The target is a STAS domain-containing protein from Pseudonocardiaceae.

Target sequence: MSAPRELSLTWTSPAPDVVTVAPDGDLDYATSDALADAVAALLDERPGIRELRIDCAGIEYCDSYGLSSLLMVRRRTHAAGVVLHLNNRSGALERLLRVTSTLEHLTGAGGSAREQKLDT

Starting antibody Fv, with heavy (HC) and light (LC) chains each numbered sequentially: VH: QVQLVQSGAEVKKPGSSVKVSCKASGGTFINGINSWVRQAPGQGLEYLGYILRFLGTPNYNEKFKGRVTITADKSTSTAYMELSSLRSEDTAVYYCARLVLNMGDGDAYLDVWGQGTMVTVSS VL: DVVMTQSPLSLPVTLGQPASISCRSSQSLVGSKGINYLNWFQQRPGQSPRRLIYKASIRDSGVPDRFSGSGSGTDFTLKISRVEAEDVGVYYCMQEYGYPFTFGQGTKLEIK

Modelled complex:
Amino acid sequence: MSAPRELSLTWTSPAPDVVTVAPDGDLDYATSDALADAVAALLDERPGIRELRIDCAGIEYCDSYGLSSLLMVRRRTHAAGVVLHLNNRSGALERLLRVTSTLEHLTGAGGSAREQKLDT
Amino acid sequence: QVQLVQSGAEVKKPGSSVKVSCKASGGTFINGINSWVRQAPGQGLEYLGYILRFLGTPNYNEKFKGRVTITADKSTSTAYMELSSLRSEDTAVYYCARLVLNMGDGDAYLDVWGQGTMVTVSS
Amino acid sequence: DVVMTQSPLSLPVTLGQPASISCRSSQSLVGSKGINYLNWFQQRPGQSPRRLIYKASIRDSGVPDRFSGSGSGTDFTLKISRVEAEDVGVYYCMQEYGYPFTFGQGTKLEIK
Repeated sequence: MSAPRELSLTWTSPAPDVVTVAPDGDLDYATSDALADAVAALLDERPGIRELRIDCAGIEYCDSYGLSSLLMVRRRTHAAGVVLHLNNRSGALERLLRVTSTLEHLTGAGGSAREQKLDT
Repeated sequence: QVQLVQSGAEVKKPGSSVKVSCKASGGTFINGINSWVRQAPGQGLEYLGYILRFLGTPNYNEKFKGRVTITADKSTSTAYMELSSLRSEDTAVYYCARLVLNMGDGDAYLDVWGQGTMVTVSS
Repeated sequence: DVVMTQSPLSLPVTLGQPASISCRSSQSLVGSKGINYLNWFQQRPGQSPRRLIYKASIRDSGVPDRFSGSGSGTDFTLKISRVEAEDVGVYYCMQEYGYPFTFGQGTKLEIK
């Protein structure tokens, strides 16, 4: 039915304390651990990071396992005090996050003093 | 084929709790999100919430905040919904349903429903 | 929450005649690319709900072509071109635009 599913991750660091990761491909059962595990490794290797940006433009597919991966990334960045951004979300990803009521959780800063209004 | 089989009818007193089970058979439960919907007699349908079974993370309709608990047991392919502090207006048929979530092929939708569990709250 | 309002709530119809059910939402259900996130469900007596229509106008698999959905934004219609005896039941609209999903009150279709 479908071609083999793959996920590649491209990393850049636009500032010393900011990392961007750009997933390209599918977030599904076969690939869901890859993103979450790579973020965990990043946070261990670079404890000075303040901000992690996921460039979502290359995410072609996301199901409940993909959503679980994003939620795990949020859990790990939050525990490390790292601000998470989900930039360049497609309309389809945006809808997935909206209908599961996870959009604010994944894109918000948390706490009353840190309001993030980047979703336009 | 995926089937959702729910526990049997229950009669409860006001102030008590009820726990309804929903067991998946036929194999594809691992891809789904388990949702709960209720239907009071002669009334419409009302969405209660869901659980991401793989991660174990529930999400609730705010209307039921503090009263509903949704859990899952991966080893038995069973999801549970518990409603506490029961009132007569909680008398309803409670359905579990699979929420299919797939941004590539379509949208979120409830495609497989359990047979329903009648919960009657009366003194 | 998005409020879904159906009319009529009771719909007696003569066999072979058309039926029409209206659903109105308290806010627009139009998402990106113009898609309307509205479903229609049928619940036959003693059965669980079954999806008939999604994205306002697309029939689900196995649904007879006498069922059609239309509408956009906040106003939607389910039509049955010729009512058959097996169509008896309650029909619900449901929005899947946002969380939580919400349903109309239901329209009970009966044969006169």

All structures and binding effects here are computed predictions, not measurements.

The first mutant carries HC L52G, and its predicted binding outlook is strongly negative relative to the template, meaning the best design so far. HC Leu52, in CDR-H2, rests against Leu67 on a target helix. Glycine has no side chain to supply that hydrophobic contact and may also loosen the loop, though the mutant cannot be placed reliably enough to tell.

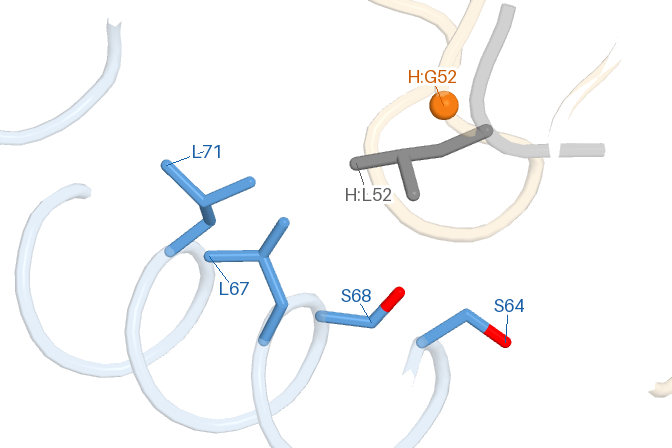
HC L52G overlaid on the template's pose, with the old side chain in gray, the new residue in orange, and target Ser64, Leu67, Ser68 and Leu71 in blue. Throughout, dashed lines are the polar contacts of just the one model drawn; the text goes by what most predictions agree on, which may be fewer bonds.

If HC L52T is tested, it is expected to come out far behind the template. Threonine loses the contact with target Leu67 and only grazes Ser68. Together with glycine, this shorter, more polar residue suggests that the position needs the nonpolar reach of leucine.

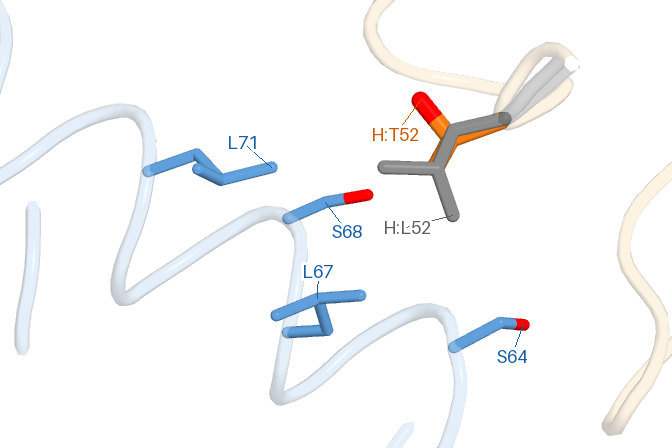
HC L52T beside target Ser64, Leu67, Ser68 and Leu71.

When LC Y99S is modeled, the complex is greatly destabilized. LC Tyr99, in CDR-L3, lies against target Val99 and Ser101. The serine mutant has no dependable pose, but a small hydroxyl side chain probably cannot replace the broad face of the ring.

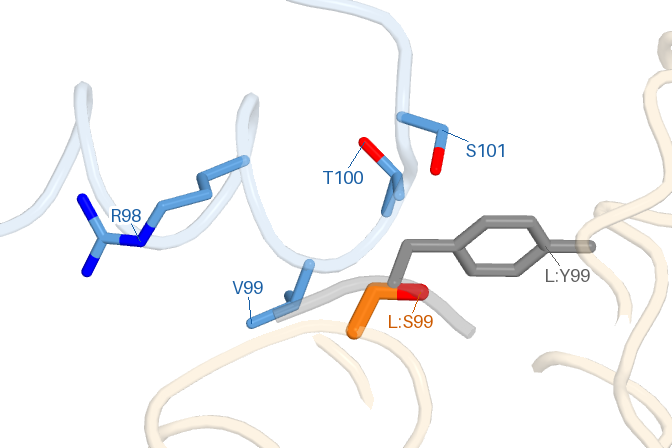
LC Y99S with target Arg98, Val99, Thr100 and Ser101.

For LC Y99L, the predicted outlook is strongly negative. Leucine still meets target Val99, but touches Thr100 in place of Ser101. Elsewhere, HC Ile30 gains contact with target Tyr65, while HC Asn59 loses its hydrogen bond to the backbone of target Thr100. Since neither a hydroxyl nor an aliphatic group suffices, the size and flat shape of tyrosine seem to matter.

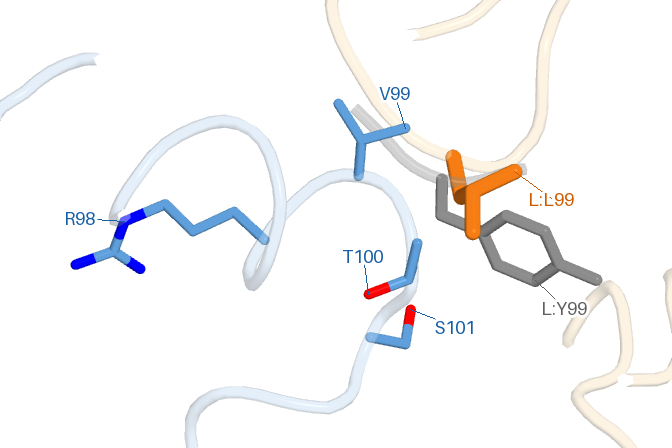
LC Y99L with target Arg98, Val99, Thr100 and Ser101.

The HC N59Q mutant is expected to come out about level with the template. In CDR-H2, HC Asn59 hydrogen bonds to the backbone of target Thr100. The longer glutamine bonds to the backbone of neighboring Ser101 and nestles against that residue. One amide interaction apparently substitutes for another, and the template keeps asparagine.

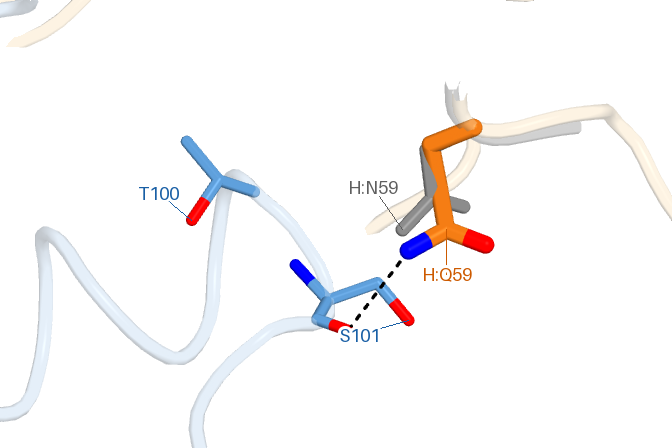
HC N59Q near target Thr100 and Ser101.

Modeling HC N59R destabilizes the complex severely. No trustworthy pose shows what replaces the bond to target Thr100. A reasonable inference is that this site accommodates a neutral amide but not the length and positive charge of arginine.

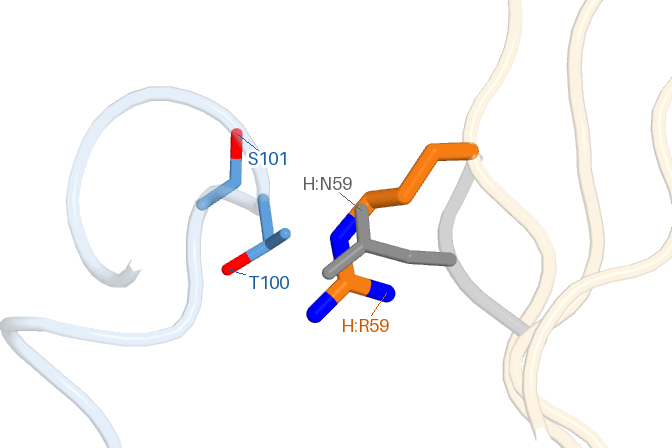
HC N59R near target Thr100 and Ser101.

The computed outlook for HC N31W is roughly neutral. HC Asn31, in CDR-H1, makes a backbone hydrogen bond with target Ser64, whereas tryptophan merely brushes target Tyr65. Meanwhile, HC Leu55 reaches target Arg75, HC Asn59 bonds to the backbone of target Ser101, and the LC Tyr97 backbone bonds to target Arg95. These gains may offset the local loss, but the mutation is not kept.

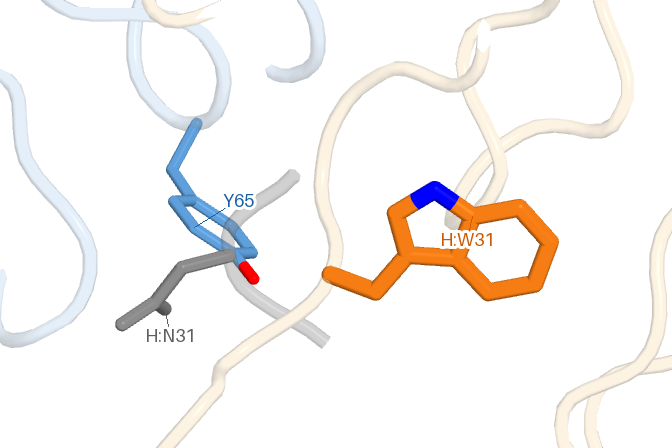
HC N31W near target Tyr65, with the template overlaid on the mutant's pose.

If LC E96D is tested, it is predicted to come out ahead of the template. At this CDR-L3 position, both glutamate and aspartate form a salt bridge and a backbone hydrogen bond with target Arg95. Elsewhere, HC Ala108 loses contact with target Val99. The shorter acid might hold the charge pair with less flexibility, but the contacts do not explain the gain. This mutant becomes the template.

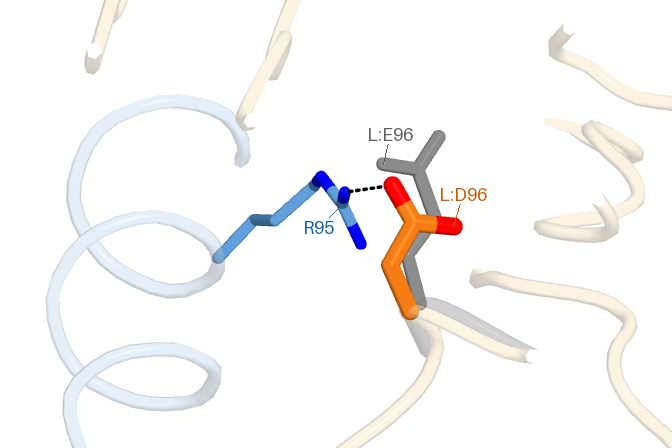
LC E96D with target Arg95.

When HC T57F is modeled, the complex is stabilized. HC Thr57, in CDR-H2, hydrogen bonds to target Arg75. Phenylalanine gives up that bond and settles against target Leu71, Thr102 and His105, all in helices. HC Leu52 also gains contact with target Ser68, and HC Asn102 with target Asp63. Covering this partly nonpolar patch with a ring plausibly outweighs a hydrogen bond for which water can compete. The template now carries both LC E96D and HC T57F.

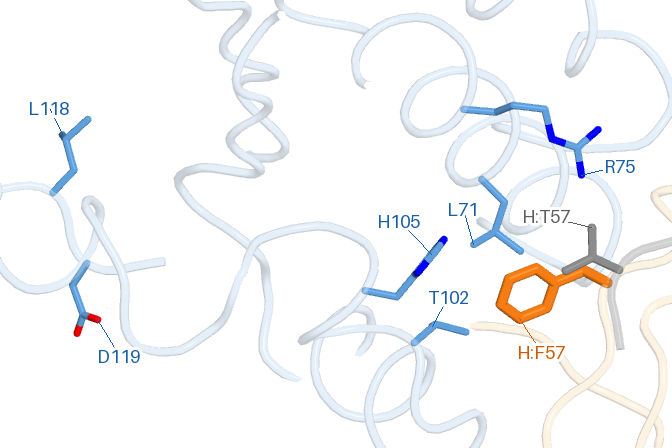
HC T57F among target residues including Leu71, Arg75, Thr102 and His105.

HC L101G has a negative predicted outlook. HC Leu101, in CDR-H3, presses against target Leu96 and Thr100. Glycine instead makes a hydrogen bond between its backbone and that of target Ser64, and HC Tyr109 picks up target Val99. These additions apparently do not repay the lost hydrophobic packing, so leucine stays.

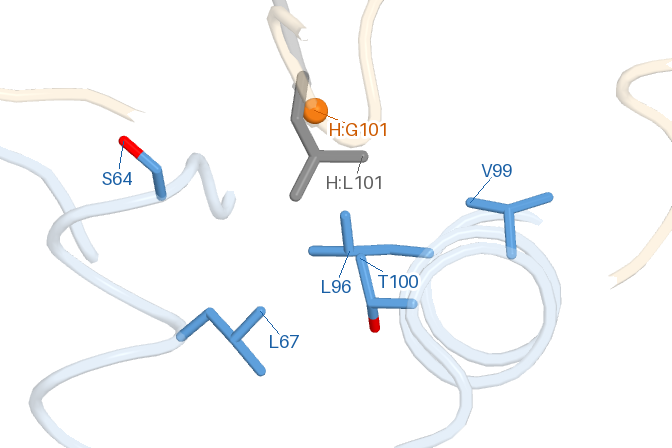
HC L101G with target Ser64, Leu67, Leu96, Val99 and Thr100.

The HC G56D mutant is expected to finish roughly even with the template. HC Gly56, in CDR-H2, has no consistent target contact, and aspartate only skims target Arg75, without a salt bridge. The HC Gly106 backbone gains a hydrogen bond to target Arg95, while HC Leu52 loses target Ser68. Simply having an opposite charge in the vicinity seems to add little, and glycine stays.

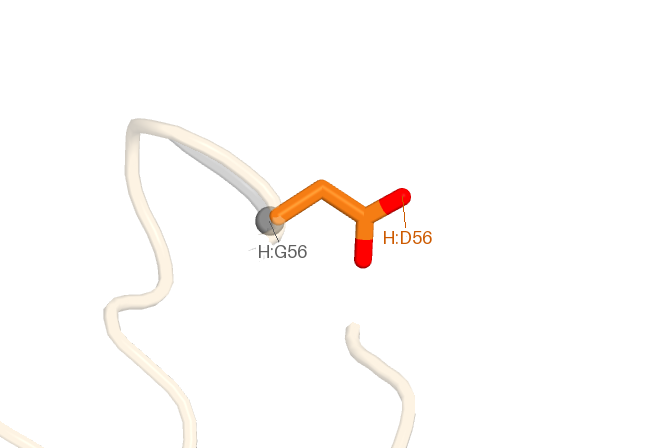
HC G56D, with no target residue close enough to be drawn.

When HC G104R is modeled, the stability of the complex is essentially unaffected. HC Gly104, in CDR-H3, makes no lasting contact, whereas arginine forms a salt bridge with target Asp26 and leans on Tyr61. The HC Gly106 backbone bonds to target Arg95, but HC Asn102 loses target Asp63. The cost of ordering and desolvating arginine may cancel the benefit of the bridge. The mutation is not carried forward.

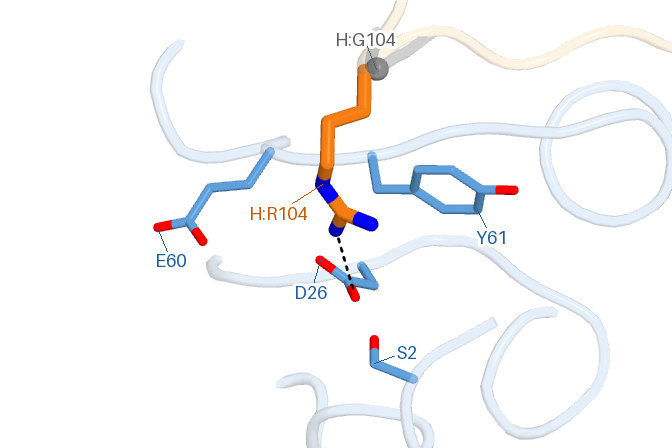
HC G104R with target Ser2, Asp26, Glu60 and Tyr61.

For HC F57W, the predicted outlook is about neutral. Like phenylalanine, tryptophan covers target Leu71, Thr102 and His105, while HC Asn59 loses its bond to the backbone of target Thr100. The patch appears to accept either aromatic residue, with no net reward for extra bulk, and phenylalanine remains.

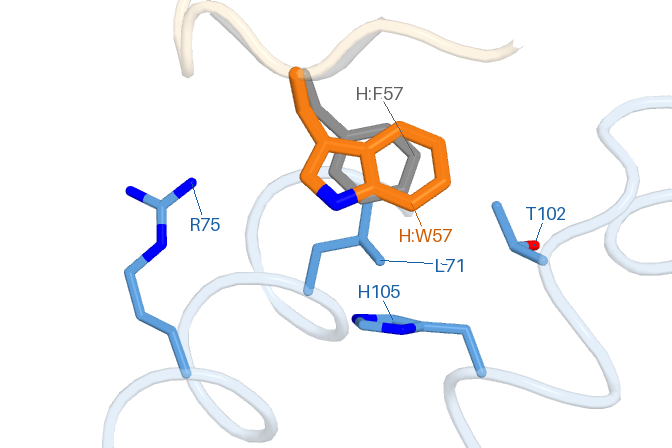
HC F57W with target Leu71, Arg75, Thr102 and His105.

If LC S32T is tested, it is expected to come out about level with the template. LC Ser32, in CDR-L1, has no regular partner on the target, and threonine only just reaches target Gly91. An added methyl group at the rim probably buries too little surface to matter, and the template is unchanged.

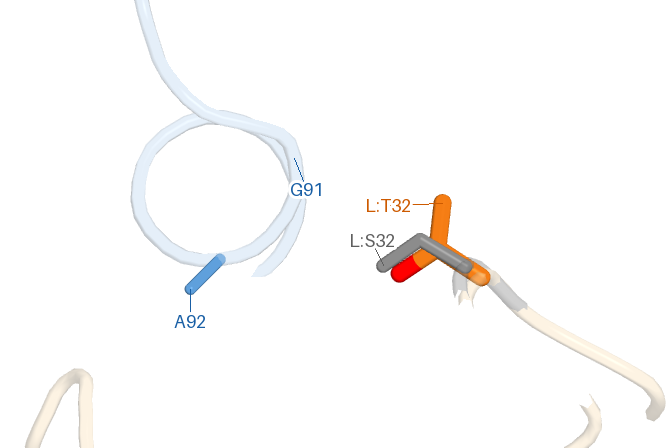
LC S32T near target Gly91 and Ala92.

The best design overall combines LC E96D and HC T57F. It is predicted to bind far better than the starting Fv, and its interface is modeled with confidence.

Final sequence: VH: QVQLVQSGAEVKKPGSSVKVSCKASGGTFINGINSWVRQAPGQGLEYLGYILRFLGFPNYNEKFKGRVTITADKSTSTAYMELSSLRSEDTAVYYCARLVLNMGDGDAYLDVWGQGTMVTVSS VL: DVVMTQSPLSLPVTLGQPASISCRSSQSLVGSKGINYLNWFQQRPGQSPRRLIYKASIRDSGVPDRFSGSGSGTDFTLKISRVEAEDVGVYYCMQDYGYPFTFGQGTKLEIK

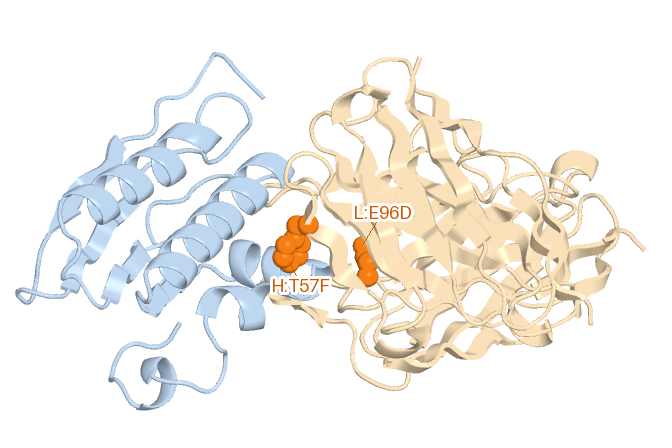
The whole final complex, with the target in pale blue, the binder in pale orange, and the side chains changed by LC E96D and HC T57F as orange spheres.

Against this target, the predictions favor substantial hydrophobic or aromatic side chains on the helical surface: leucine at HC 52 for target Leu67, leucine at HC 101 for target Leu96 and Thr100, tyrosine at LC 99 for target Val99 and Ser101, and phenylalanine or tryptophan at HC 57 for target Leu71, Thr102 and His105. For polar contacts, they favor a neutral amide at HC 59 facing the target backbone and an acid at LC 96, preferably aspartate, facing target Arg95. HC Tyr50 and HC Met103 also hydrogen bond to the target backbone, at Thr100 and Cys62 respectively, though no mutant probes their importance.

The predictions argue against shrinking HC Leu52 or HC Leu101, removing the ring of LC Tyr99, or putting arginine at HC 59. They show little return from glancing contacts at the rim, or even from a new salt bridge at HC 104.